The target is an HTH gntR-type domain-containing protein from Streptomycetaceae.

Target sequence: MTLMSNEAVQPYQRIVQDVRDEIRSGRWTAGTKLPSTRELAEGYGVAAGTVQRALTELRTAGLIYSHQGRGSFITETASESSEDSTARALRALEEQVADLAARLERIEKGRSD

Starting nanobody, numbered sequentially along the chain: EVQLVESGGRLVRTGGSLRLSCAASGFSFRLYNMGWFRQAPGKEREVVAAIRGGSGSTWHADFVKGRFTISRDNAKNTVYLQMNSLKPEDTAVYYCAAVDITVTSVAPSAFEYWGQGTQVTVSS

In silico complex, binder last:
């Protein structure tokens, strides 16, 4: 059982979230090669073992796959797999807020549709 | 949406110093290499310096040797170019650019995202 009792975000979780964000935004698409373990370790200032933990989580989540020692690549289904239930709920709420704001603006301007 | 916004360009005298900043947003900054490029009127855009995501490993073009230093602040999503011992030939529009950290080339064609540029003018 992993304990989340302190206020510090686990270093591997930052890597996972950043990769999810790139996938969700469409900046990184299916078949895109992820940075190497060395590049990620350097980029986040962490040990290689920490990077491996992040890569394992990404693979378990269906976001990446390993290919014959060539590295990790984004899966064909990654855009669907990149959102967790909380992120999906937040996005849905943001859409509802934007819709309500637009409706309020129309009422305030007296616009008819 | 990705935005790169350069600032700090101005008129300076030969021998002077200047620091350019580039504020980045809309992407996971640590996963991107950043570069400074410049373009003088009638000339092709050329790389000045580049800095790798996270590690801060740097590359500088020979023509700025020892005079310019690229740096980044990952907490502020900002890349800098410290320019010392400025010469009239450094007069150009300076651009900030970004590309994911798997790209090793510093050529302009390798960079995906670009700012609108900031003018640096060095008077004699």
């Amino acid at each position: 059982m992993t304990l989340m009792s302190n206020e510090a975000v686990q270093p591997y979780q930052r890597i996972v979230q950043d990769v999810r964000d790139e996938i969700r935004s469409g900046r990184w698409t299916a078949g895109t090669k992820l940075p190497s373990t060395r590049e990620l370790a350097e980029g986040y200032g962490v040990a290689a073992g920490t990077v491996q933990r992040a890569l394992t989580e990404l693979r378990t989540a269906g976001l990446i796959y390993s290919h014959q020692g060539r590295g990790s690549f984004i899966t064909e289904t990654a855009s669907e797999s990149s959102e967790d239930s909380t992120a999906r709920a937040l996005r849905a709420l943001e859409e509802q807020v934007a819709d309500l704001a637009a409706r309020l603006e129309r009422i305030e301007k007296g616009r008819s549709d | 949406e990705v935005q790169l916004v350069e600032s700090g360009g101005r008129l300076v005298r030969t021998g002077g110093s200047l620091r350019l900043s580039c504020a980045a947003s809309g992407f996971s900054f640590r996963l991107y290499n950043m570069g400074w490029f410049r373009q003088a009127p009638g000339k092709e855009r050329e790389v000045v310096a580049a800095i790798r995501g996270g590690s801060g490993s740097t590359w500088h073009a020979d023509f700025v040797k020892g005079r310019f230093t690229i740096s980044r602040d990952n907490a502020k999503n900002t890349v800098y170019l410290q320019m010392n011992s400025l010469k009239p030939e450094d007069t150009a529009v300076y651009y900030c650019a970004a590309v994911d950290i798997t790209v090793t080339s510093v050529a302009p064609s390798a960079f995906e995202y670009w700012g609108q540029g900031t003018q640096v003018t060095v008077s004699s």

All structures and effects on binding described here are predictions from modelled interfaces, not measurements.

The first mutant carries R30P in the nanobody's CDR1, and its predicted affinity is about the same as that of the starting design. Arginine at this position rests against the target's Y44, and proline does too, which suggests that the contact needs neither a long side chain nor a positive charge. The nanobody's framework residue N74 gains a hydrogen bond to the backbone of target G43, with no clear net benefit. The starting design remains the current lead.

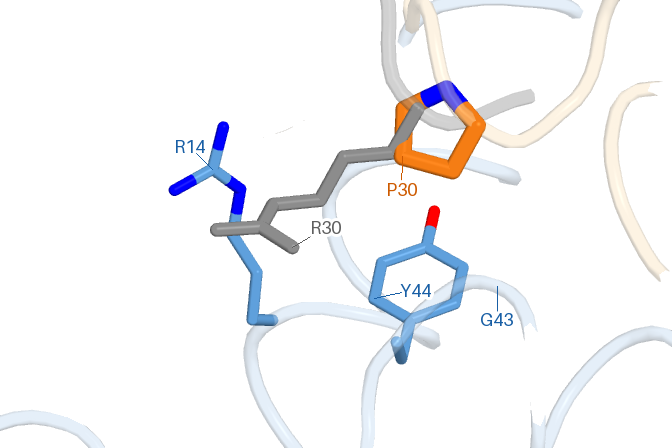
R30P near target R14, G43 and Y44, with the old side chain in gray, the new one in orange and target residues in blue. Only one of the repeated predictions is pictured each time, with dashes for its possible hydrogen bonds; the discussion ignores those that don't recur across predictions.

With I101K in CDR3, predicted affinity decreases sharply. The isoleucine lies against the target's P35, whereas the lysine mutant cannot be placed on the target with confidence. A proline ring offers a nonpolar surface, and a likely explanation is that a charged side chain is a poor partner for it. The mutation is dropped.

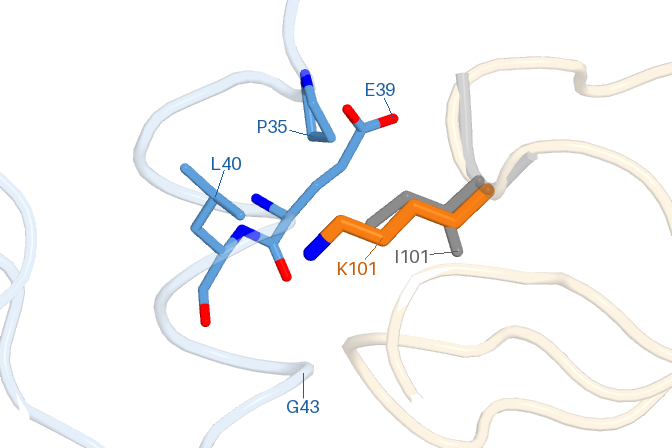
I101K laid onto the earlier design's pose, with target P35, E39, L40 and G43.

G26E, in CDR1, comes out level with the current lead in the prediction. The glycine hydrogen-bonds through its backbone to the target's R27, and glutamate preserves that bond. A backbone contact can survive a change of side chain, and the added carboxylate forms no salt bridge with the arginine. The lead keeps G26.

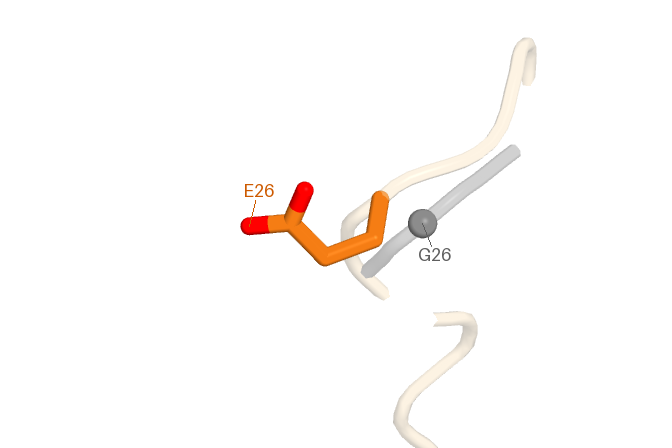
G26E, with no target residue close enough to be drawn.

The CDR3 mutation I101M comes out ahead in the prediction. Methionine retains the contact that isoleucine makes with the target's P35 and also reaches target E39. Its side chain is unbranched and flexible like that of lysine, but uncharged, so the gain plausibly comes from extending the reach while staying nonpolar. This mutant becomes the current lead.

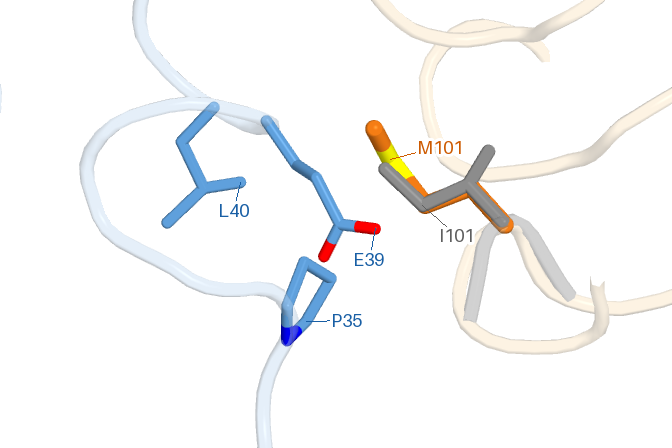
I101M with the old binder laid onto the new pose, beside target P35, E39 and L40.

At the neighboring position, T102D falls far behind the new lead in the prediction. Threonine sits against the target's P35, and with aspartate the model finds no reliable binding arrangement. The mutation removes a methyl group and adds a negative charge close to the nanobody's own D100, in a loop that touches target E39. Lost packing or charge repulsion could be responsible, though neither can be confirmed without a dependable structure. The lead is unchanged.

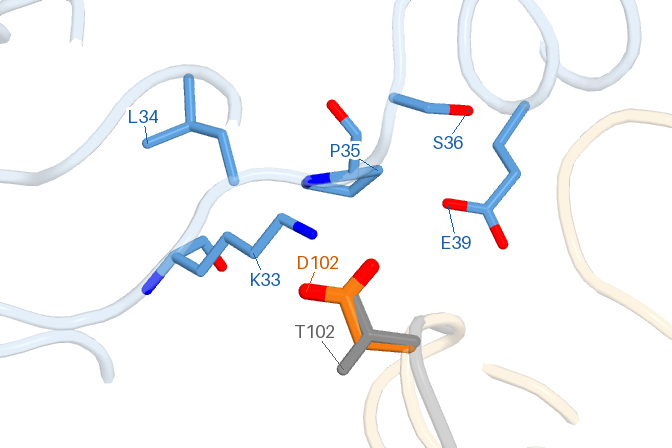
T102D laid onto the earlier design's pose, with target K33, L34, P35, S36 and E39.

G26I in CDR1 produces a large decrease in predicted affinity. In the lead, the backbone here bonds to the target's R27, but the mutant has no trustworthy pose. Since glutamate is tolerated, the mere presence of a side chain cannot be the problem. Isoleucine branches right next to the backbone and may restrict the shape that the loop can adopt. Glycine stays.

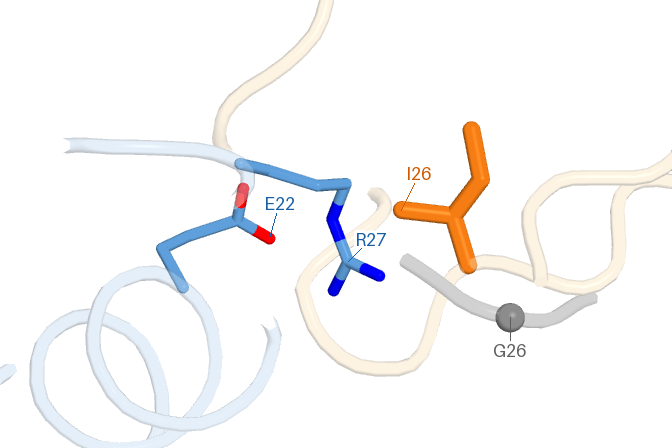
G26I, shown with target E22 and R27.

Also in CDR1, Y32D comes out far behind in the prediction. In the current lead, the tyrosine leans on the target's E22 and hydrogen-bonds to both E22 and W28. The aspartate mutant yields no convincing complex. Aspartate is much shorter, has no ring and would bring a negative charge toward a glutamate, so it probably replaces none of what tyrosine supplies. Y32 is retained.

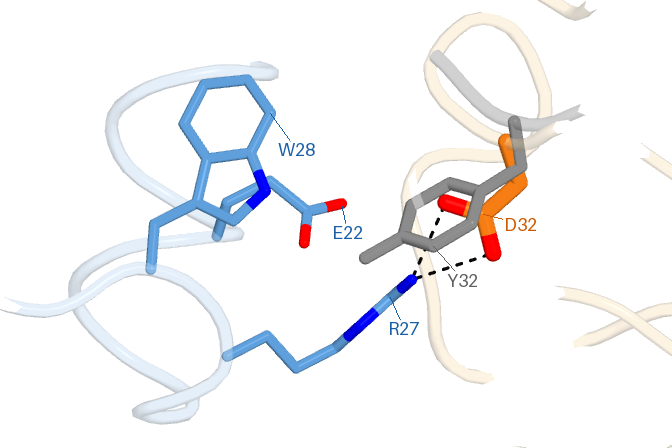
Y32D beside target E22, R27 and W28.

Predicted affinity decreases steeply with the CDR1 mutation S28M. Serine nestles against the target's D18 and E22, hydrogen-bonding to the backbone of D18 and engaging E22 through both its own side chain and its backbone. With methionine, the nanobody's placement becomes uncertain. The larger side chain has no hydroxyl and seems ill suited to this compact polar network, and the mutant is set aside.

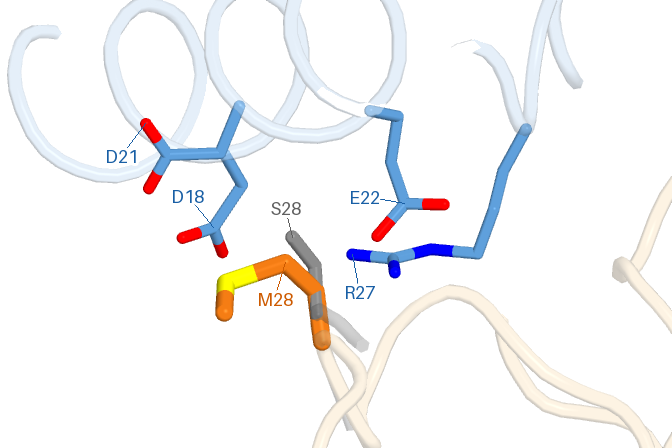
S28M among target D18, D21, E22 and R27.

A110S, farther along CDR3, leaves predicted affinity essentially unchanged. Neither alanine nor serine makes a lasting contact with the target, so the added hydroxyl has no evident partner across the interface. The mutation is not carried forward.

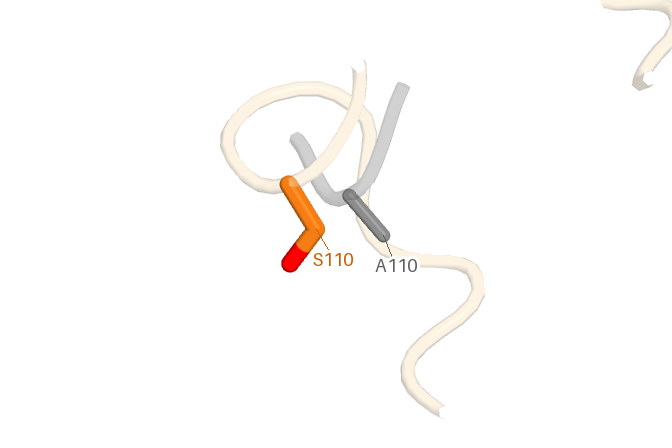
A110S, with no target residue within drawing distance.

The CDR3 mutant T102F comes out behind the current lead in the prediction. Phenylalanine gives up threonine's contact with the target's P35 and lies against target K33 instead. Elsewhere, the nanobody's R30 gains a hydrogen bond to the backbone of target G43. These new contacts apparently do not make up for the lost one, or for the cost of accommodating a bulky ring, and the lead stands.

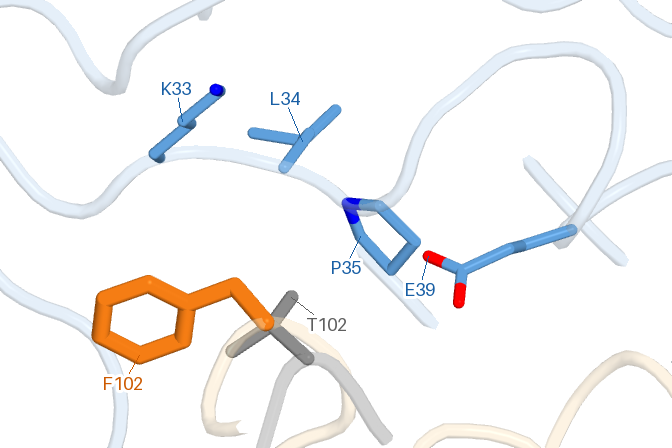
T102F with target K33, L34, P35 and E39.

E112Q, near the end of CDR3, makes no appreciable difference to predicted affinity. The mutation removes a negative charge while preserving the size of the side chain, but neither residue engages the target consistently. Charge at this position seems to matter little, and the lead keeps E112.

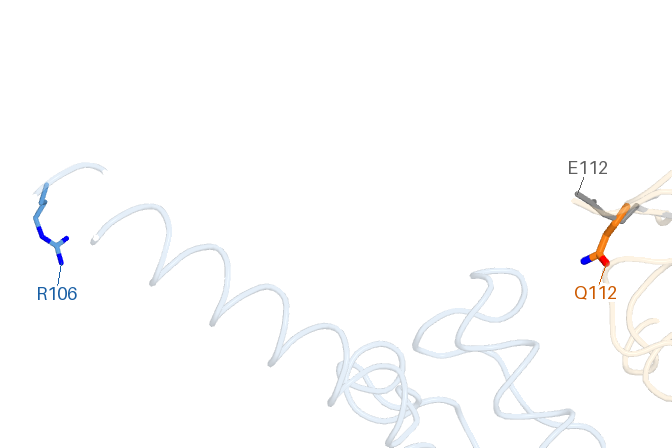
E112Q, shown with target R106.

With D100R in CDR3, predicted affinity increases. Aspartate only grazes the target's W28, whereas arginine settles against it and hydrogen-bonds to target T32. Arginine's length and flat guanidinium group suit contact with an aromatic ring, and the same group can donate hydrogen bonds, which may together explain the gain. The mutation also reverses the charge at this point in the loop. The current lead now carries D100R and I101M.

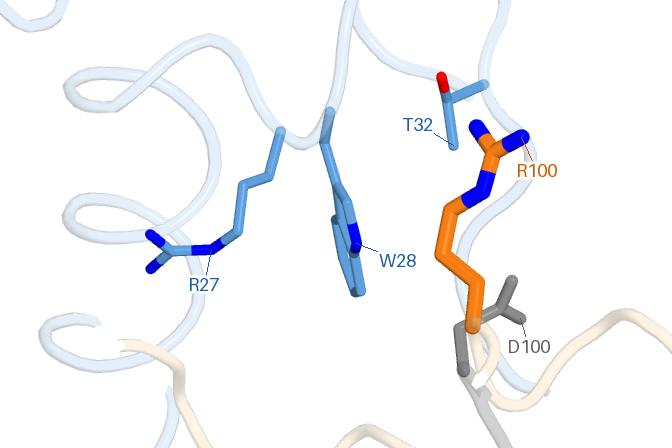
D100R near target R27, W28 and T32.

F27N in CDR1 puts the mutant far behind that lead in the prediction. Both phenylalanine and asparagine touch the target's R27, so the contacts alone do not explain the loss. An aromatic ring may offer the arginine a better surface than a small amide does, or it may support the shape of CDR1. Phenylalanine is kept.

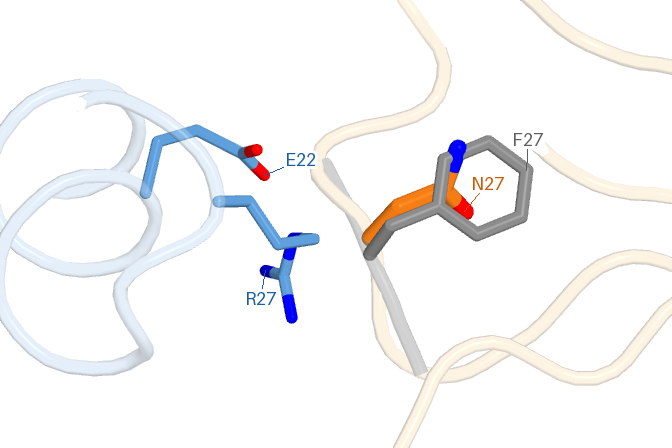
F27N beside target E22 and R27.

In CDR2, G53A roughly ties with the current lead in the prediction. Glycine makes only glancing contact with the target's G43, and the added methyl group does little to change that. The nanobody's R100 picks up a hydrogen bond to the backbone of target R27, but an extra bond in a model need not improve the interface as a whole. The lead retains G53.

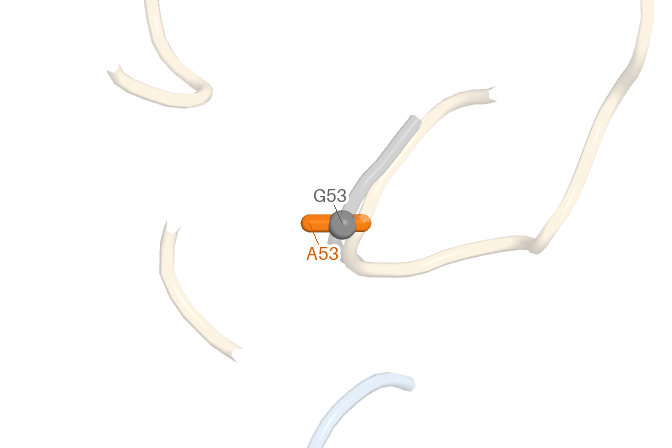
G53A, with no target residue near enough to appear.

Predicted affinity decreases with S28R in CDR1. Arginine forms salt bridges with the target's D18 and D21, still touches E22 and preserves the bond from its own backbone to that residue. However, serine's side-chain hydrogen bonds to target E22 and the backbone of D18 are lost. Taken with S28M, this suggests that a small, well-placed hydroxyl is worth more here than a long side chain, even one of complementary charge. Serine stays.

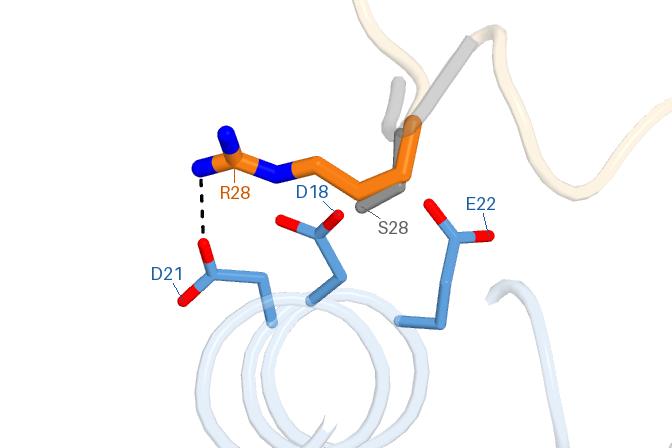
S28R with target D18, D21 and E22.

T102D, now made in the CDR3 that carries both D100R and I101M, comes out ahead in the prediction. Threonine's contact with the target's P35 gives way to contact between aspartate and target K33. A carboxylate may suit the surroundings of that lysine better than the ring of T102F does, although no salt bridge is modelled.

The earlier T102D mutant, which falls far behind in the prediction, differs from this one only at position 100, so the effect of D102 depends on that neighbor. One plausible reading is that D100 and D102 together make the loop too negative, whereas R100 balances the new charge. This mutant becomes the current lead.

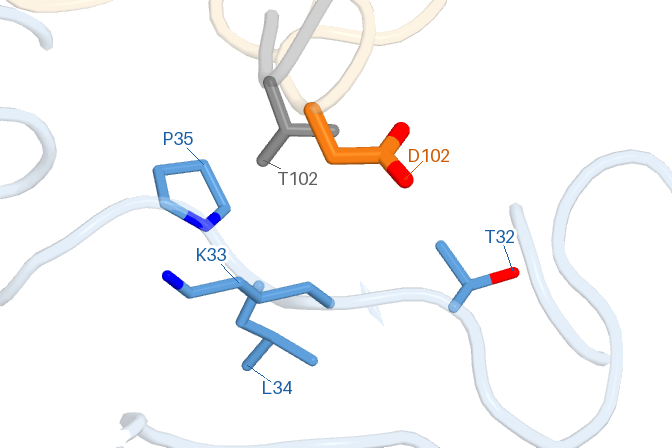
T102D beside target T32, K33, L34 and P35.

The best design overall combines D100R, I101M and T102D. It comes out far ahead of the starting nanobody in the prediction, and its interface is modelled with confidence.

Final sequence: EVQLVESGGRLVRTGGSLRLSCAASGFSFRLYNMGWFRQAPGKEREVVAAIRGGSGSTWHADFVKGRFTISRDNAKNTVYLQMNSLKPEDTAVYYCAAVRMDVTSVAPSAFEYWGQGTQVTVSS

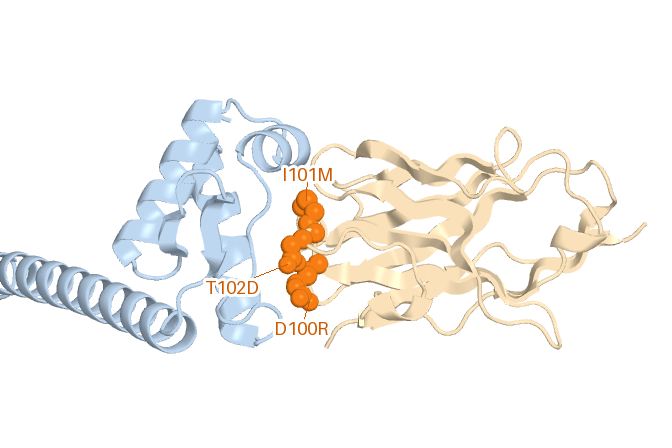
The whole final complex, with the target in pale blue, the nanobody in pale orange and the side chains that differ from the start as orange spheres.

Against this target, the predictions favor a binder that preserves its CDR1 contacts. That means a small hydroxyl side chain at position 28 for the target's D18 and E22, tyrosine at 32 for target E22 and W28, and phenylalanine at 27 beside target R27. Binder position 26 contributes through its backbone and accepts glycine or glutamate, while position 30 meets target Y44 with either arginine or proline. The binder's L31 lies among target D18, V19, W28 and Y44, and its R52 forms a salt bridge with target E39, though no mutant tests either position.

In CDR3, the predictions favor arginine at 100 against the target's W28, a flexible nonpolar methionine at 101 across target P35 and E39, and aspartate at 102 beside target K33, provided that R100 is present. The changes tried at binder positions 53, 110 and 112 offer no clear gain. The predictions disfavor isoleucine at 26, asparagine at 27, long side chains at 28, aspartate at 32, lysine at 101, phenylalanine at 102 (tried only alongside D100), and aspartates at 100 and 102 together.